Scientist: The target is a cupin from Saprospirales, possibly a single domain of it: MHDTIKPTKAYWIDTETPWEPVAEGLDRQIMGFDDKIMLVKARFKTGAVGQLHKHYHSQVTYVESGEFEMTIGDDVRIIRKGDSYYIPPHEIHGCICRSPGILIDVFSPAREDFLGHEQLNLESWPAK

The starting design is a 64-residue minibinder: MPDETDEEYDARMRRLARRWLPVWQRQLPPNPTLTEFAKLQGIADDDEEFVRALYNAYVEALSQ

Here is the predicted structure of the unmutated complex.
Amino acid sequence: MHDTIKPTKAYWIDTETPWEPVAEGLDRQIMGFDDKIMLVKARFKTGAVGQLHKHYHSQVTYVESGEFEMTIGDDVRIIRKGDSYYIPPHEIHGCICRSPGILIDVFSPAREDFLGHEQLNLESWPAK
Amino acid sequence: MPDETDEEYDARMRRLARRWLPVWQRQLPPNPTLTEFAKLQGIADDDEEFVRALYNAYVEALSQ
């Protein structure tokens, strides 16, 4: 089997879909995808950090619940339930959870790295 | 940032590092290596330039 994206199913049921730990206070639930699009729920506890990073995928995020301090480039903004934001390709972004909640992330194309495809080998980088 | 100069890019990295300094200080040892910093960020290999620039800005911010 190739370590690539598998064919999707039509329905992704919240109570039947596992939450995968990502970092302290942060887990994710992949809720549908093919090679062109992916929807993910990211669940944060207070103080949990979505680290500053960038990726080539376009992203739109809807705040399902909670309150977040969002950084996109040089803009910092508090966002909460009902708000959304757009991350263009390669734009640096990150967030800090201020009250527990869920971000609904949509990526185009799909985030293959979330599916266990190895795209990063940090041990090949110099230590300093 | 399609037409960002090197100087503008470096200044942006310094602004980001200053804003995120207290966040990273909670998550990293006092004098983190590039590898430790990069593992926290979880970034792909083709992002090495970005991670190095951000790390250098972080180390600079720590010394101030």

Where does it sit?

Colleague: Against target strands bearing Val49, Gly94 and Ile96, and loops bearing Gln51 to Lys54, Asp74, Ile92 and Trp125. Every structure and binding effect here is a computed prediction, not a measurement.

Scientist: Take the binder mutations Trp20Tyr, Val23Leu and Asp47Tyr. In helix 1, Trp20 rests on the target's Val49, Leu52, Gly94 and Cys95, and Val23 on Val49 and Ile96. Loop residue Asp47 grazes Lys54 and Trp125. Is this variant favourable?

Colleague: No, it is predicted to be highly unfavourable. No reliable placement emerges, so contacts cannot show which mutation is responsible.

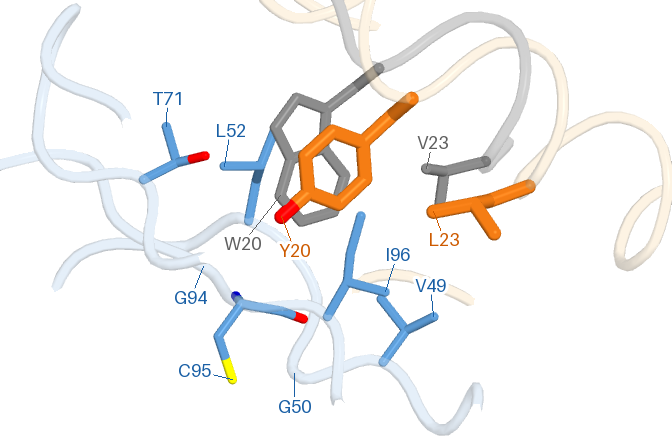
Trp20Tyr and Val23Leu near target Val49, Leu52 and Ile96, with old side chains gray, new ones orange and target residues blue. These views use one predicted model apiece and draw its polar contacts as dashes; the discussion ignores those that don't recur across predictions.

Scientist: Ile43 in helix 2 meets the target's His53, and Phe50 in helix 3 meets His53, Lys54 and Ile92. Do Ile43Thr and Phe50Leu weaken binding?

Colleague: No, predicted binding strengthens, making this the parent, the design to beat. Thr43 hardly engages, Leu50 keeps the same partners, and binder Leu54 gains target Leu52. Smaller side chains may let helix 3 settle closer.

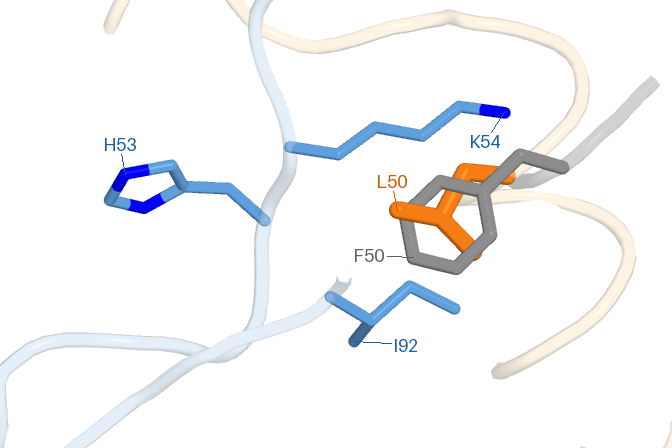
Phe50Leu beside target His53, Lys54 and Ile92.

Scientist: Would Met1Tyr, Trp20Ser and Asp46Tyr outcompete that parent? Met1 brushes target Glu91, Trp20 now also hydrogen-bonds to Thr71, and Asp46 has no lasting partner.

Colleague: No, the variant is expected to lose badly, and it has no dependable pose. Serine may leave the hydrophobic patch uncovered, though the tyrosines could contribute.

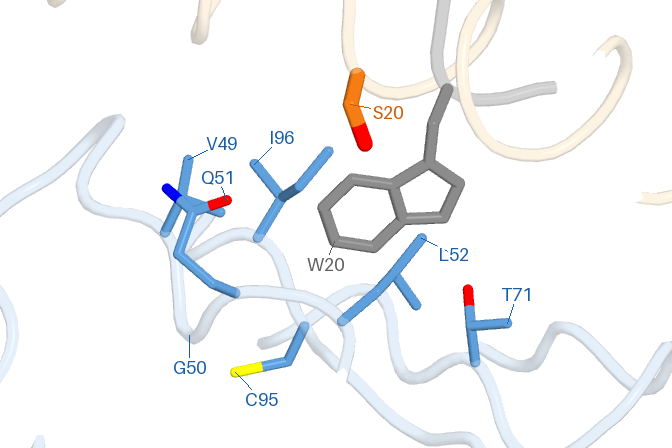
Trp20Ser near target Val49, Leu52 and Ile96.

Scientist: Would ordering Val23Glu with Asp45Asn give me a better binder? Val23 covers target Val49 and Ile96, while loop residue Asp45 skims Lys54 and His55.

Colleague: No, a much worse one, by prediction. Glu23 keeps those neighbours and Asn45 has none, but the binder shifts and its Gln27 loses Val49 and Gln51. A carboxylate against hydrophobic side chains is probably costly.

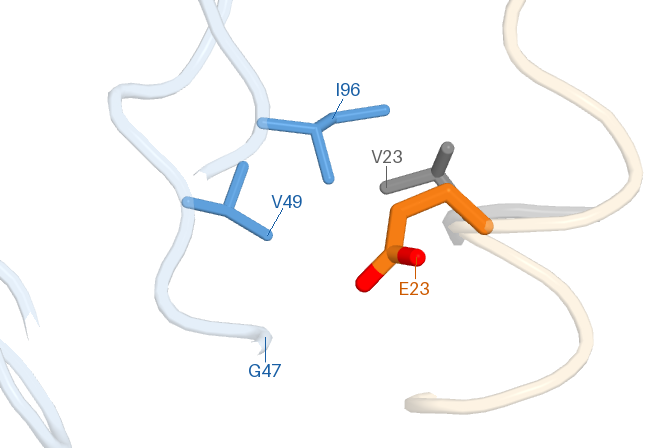
Val23Glu beside target Val49 and Ile96.

Scientist: How do Arg15Tyr and Trp20Tyr affect recognition? Both sit in helix 1, Arg15 salt-bridging target Asp74 and Trp20 covering the patch around Leu52.

Colleague: Modelled recognition suffers greatly. Tyr20 still packs and hydrogen-bonds to the Cys95 backbone, but Tyr15 only grazes Asp74 and Val76. The lost charge pair may matter, as may a hydroxyl on a greasy surface.

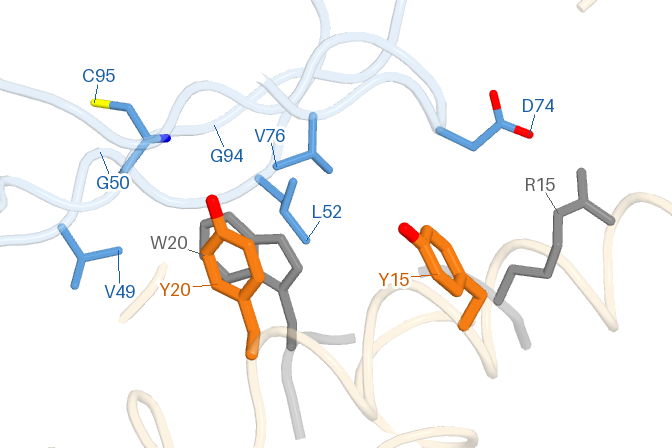
Trp20Tyr and Arg15Tyr near target Val49, Leu52 and Asp74.

Scientist: Are Arg12Ser, Leu16Glu and Val23Asp bad news? Along helix 1, Arg12 brushes target Asp74 and Ile92, Leu16 lies on Leu52 and Ile92, and Val23 on Val49 and Ile96.

Colleague: Yes, very bad news in the prediction, with no convincing pose. Two acids on the helix's hydrophobic face probably resist burial.

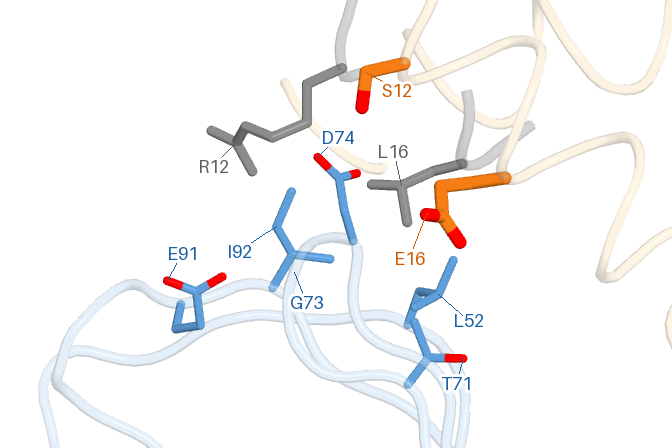
Leu16Glu and Arg12Ser near target Leu52, Asp74 and Ile92.

Scientist: Is combining Arg15Ala, Asp45Pro and Leu54Ile favourable? Arg15 pairs with target Asp74, Asp45 skims Lys54 and His55, and Leu54 in helix 3 touches Leu52.

Colleague: No, it is computed to be strongly unfavourable. Ala15 loses its partner, Pro45 just brushes Glu118, and Ile54 scarcely reaches Leu52. Losing both the salt bridge and that packing could explain it.

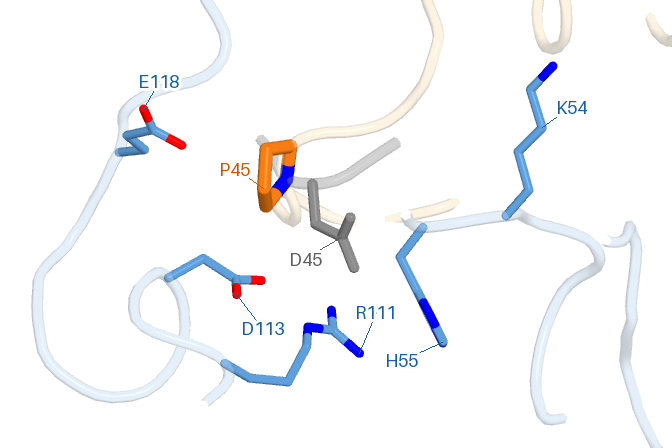
Asp45Pro near target Lys54, His55 and Glu118.

Scientist: Do Met1Arg, Trp20Phe and Asp45Thr weaken binding? Met1 and Asp45 make only glancing contacts, while Trp20 has its patch and its bond to target Thr71.

Colleague: No, predicted binding is stronger, and this becomes the parent. Arg1 salt-bridges Asp74 and Glu91, Phe20 covers Val49, Leu52, Gly94 and Ile96, and Thr45 meets His53. Any could help, and the lost Thr71 bond seems dispensable.

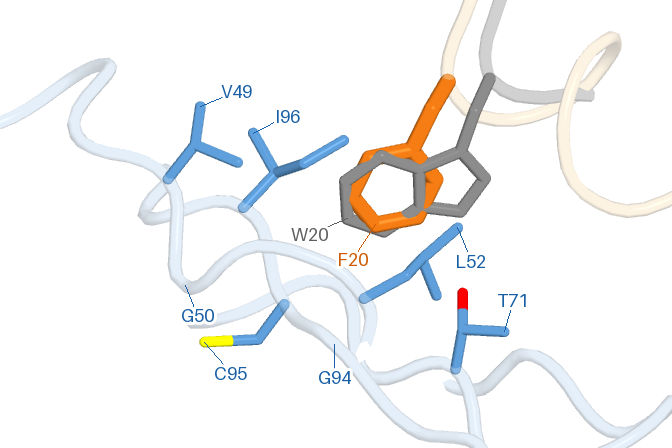
Trp20Phe among target Val49, Leu52, Thr71 and Ile96.

Scientist: Would Gln27Asn, Leu34Ile and Glu48Tyr outcompete it? Gln27 in helix 1 touches target Val49 and hydrogen-bonds to Gln51, Leu34 in helix 2 grazes Pro126, and Glu48 in helix 3 rests on Trp125.

Colleague: No, the variant is expected to lose. Ile34 and Tyr48 both meet Trp125, but Asn27 appears too short for its partners, and binder Leu40 and Gln41 also release Gln51.

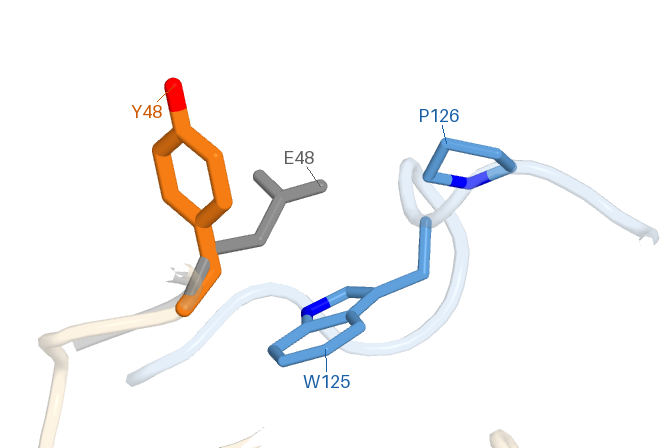
Glu48Tyr beside target Trp125 and Pro126.

Scientist: Would ordering Leu40His with Leu54Ala improve things? Leu40 in helix 2 leans on target Gln51, and Leu54 on Leu52.

Colleague: No, the predicted binder is much worse. His40 hydrogen-bonds to Gln51, but Ala54 and binder Leu16 both lose Leu52. A new polar bond may not repay exposing that leucine.

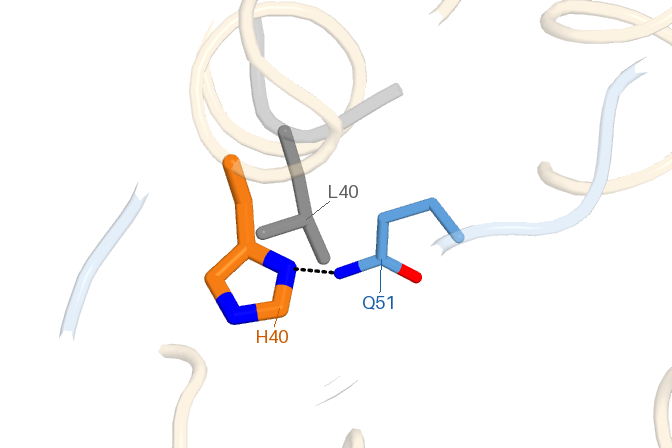
Leu40His beside target Gln51.

Scientist: What do Gln27Met, Gly42Arg and Ala44Phe do to recognition? Gln27 contacts target Val49 and Gln51. In helix 2, Gly42 grazes Leu120, and Ala44 touches Gln51 and His53.

Colleague: Modelled recognition improves, giving a new parent. Met27 keeps Val49, Arg42 reaches Leu120 and Leu122, and Phe44 spans Ala23, Leu26, Gly50, Gln51 and His53. The ring plausibly fills unused space, though its contribution isn't isolated.

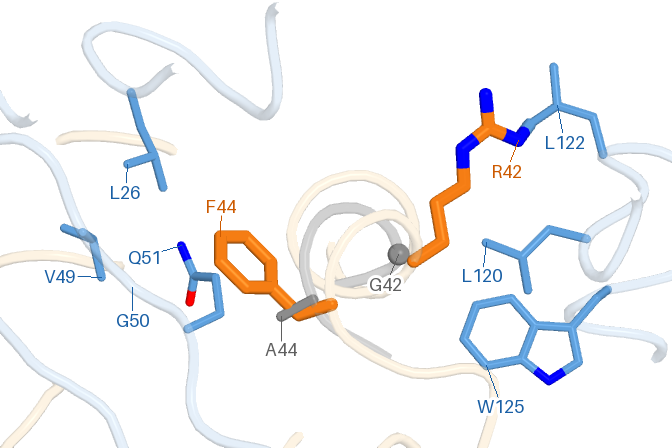
Ala44Phe and Gly42Arg near target Leu26, Gln51, Leu120 and Leu122.

Scientist: Are Arg26Tyr and Ala38Ser bad news? Arg26 in helix 1 hydrogen-bonds to the backbone of target Gly47, and Ala38 in helix 2 touches Trp125.

Colleague: Neither good nor bad, by prediction, so the parent stays. Both contacts vanish, as does other packing on Trp125, suggesting these contribute little.

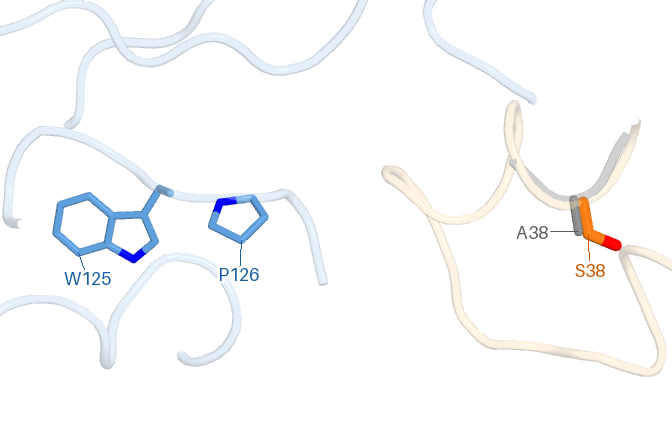
Ala38Ser near target Trp125 and Pro126.

Scientist: Are Arg42Phe, Thr45Ile and Leu50Gln favourable? Arg42 lies on target Leu120 and Leu122, Thr45 on His53, and Leu50 on His53 and Ile92.

Colleague: No, they are predicted to be very unfavourable, with no trustworthy pose. Polar glutamine may suit Ile92 poorly, but the cause is unresolved.

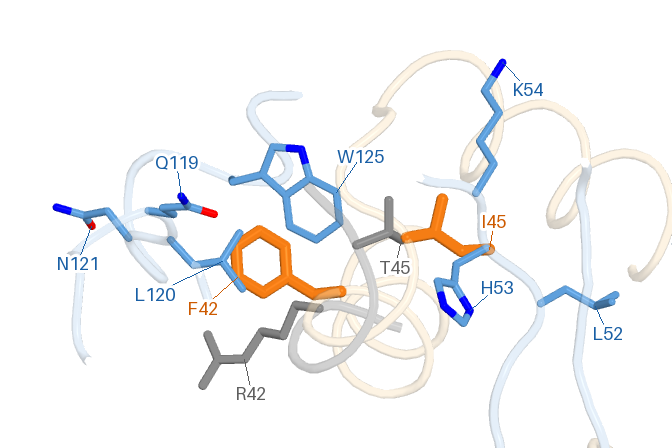
Thr45Ile and Arg42Phe, overlaid on the parent's pose, near target His53 and Leu120.

Scientist: Do Phe20Gly, Phe44Ser and Glu48Phe weaken binding? Phe20 covers the target's Leu52 patch, Phe44 stretches from Ala23 to His53, and Glu48 touches Trp125.

Colleague: Yes, predicted binding is far weaker, and no credible complex forms. Removing both rings probably strips away central packing, and glycine may loosen helix 1.

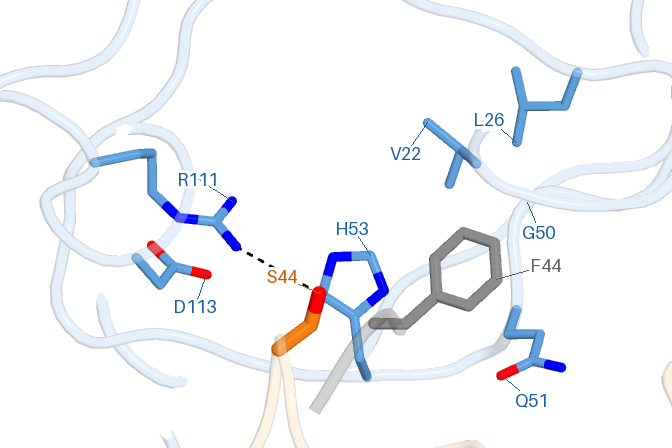
Phe44Ser near target Leu26, Gln51 and His53.

Scientist: Would Glu36Asp, Gln41Glu and Ala61Val outcompete the parent? Gln41 in helix 2 hydrogen-bonds to target Gln51. Glu36 in helix 2 and Ala61 in helix 3 have no steady partners.

Colleague: Yes, the variant is expected to win, and it becomes the parent. Asp36 and Val61 stay clear and Glu41 only skims the target, while binder Leu40 regains Gln51 and Leu50 regains Lys54. The contacts don't clearly explain the gain.

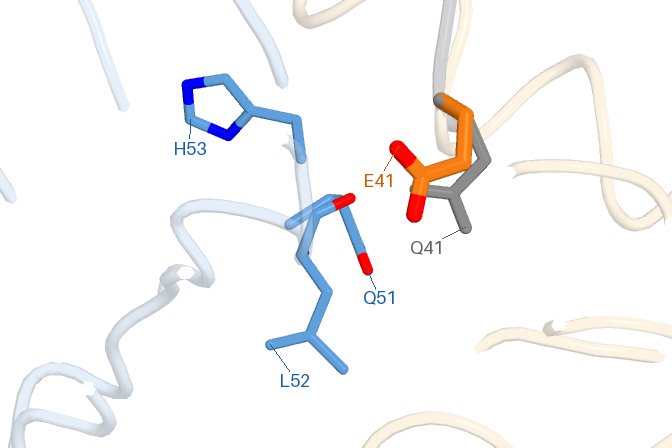
Gln41Glu near target Gln51, Leu52 and His53.

Scientist: Would ordering Val23Ala, Thr43Pro and Asp46Asn get me something better? Val23 meets target Val49 and Ile96, Thr43 touches Val22 and hydrogen-bonds to its backbone, and Asp46 is unengaged.

Colleague: No, a roughly equivalent predicted binder, so the parent stays. Ala23 just grazes its partners, Pro43 touches Val22 without the bond, and Asn46 remains free. Position 23 seems to tolerate a smaller nonpolar residue.

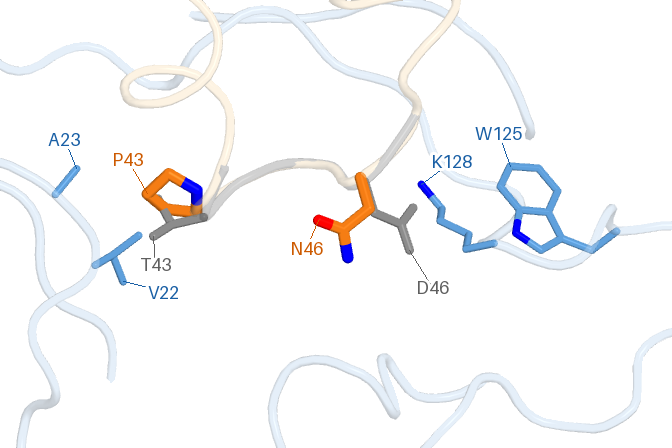
Thr43Pro and Asp46Asn near target Val22, Ala23 and Trp125.

Scientist: Which design is best overall?

Colleague: The parent that gained Glu36Asp, Gln41Glu and Ala61Val, predicted to bind far better than the start, with a confidently modelled interface: RPDETDEEYDARMRRLARRFLPVWQRMLPPNPTLTDFAKLERTFTDDEELVRALYNAYVEVLSQ

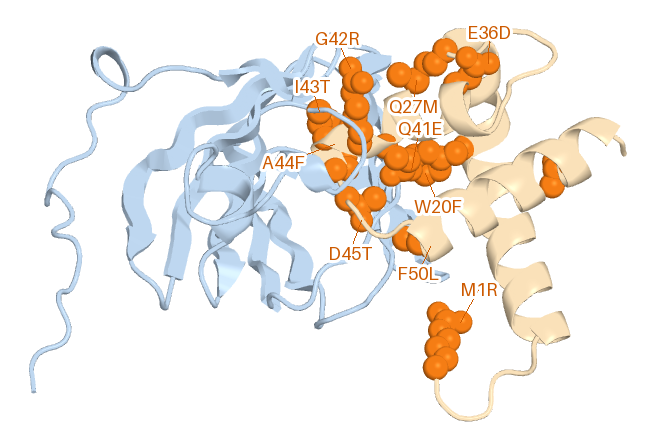
The final complex, with the target pale blue, the binder pale orange and side chains changed from the start as orange spheres.

Scientist: So what does this target want?

Colleague: The predictions favour hydrophobic cover for its Val49, Leu52, Ile92 and Ile96, supplied by binder Leu16, Phe20, Leu50, Leu54 and a small nonpolar residue at 23. They also favour Phe44 beside target Gln51 and His53, and binder arginines at 1 and 15 facing target Asp74, with Arg1 also reaching Glu91. Contacts with target Gly47 and Trp125 look optional.

Since the mutations come in groups, each lesson is an inference. The predictions argue against acids at binder positions 16 and 23, tyrosine or tiny residues at 20, losing Arg15, and trimming Phe44 or Leu54.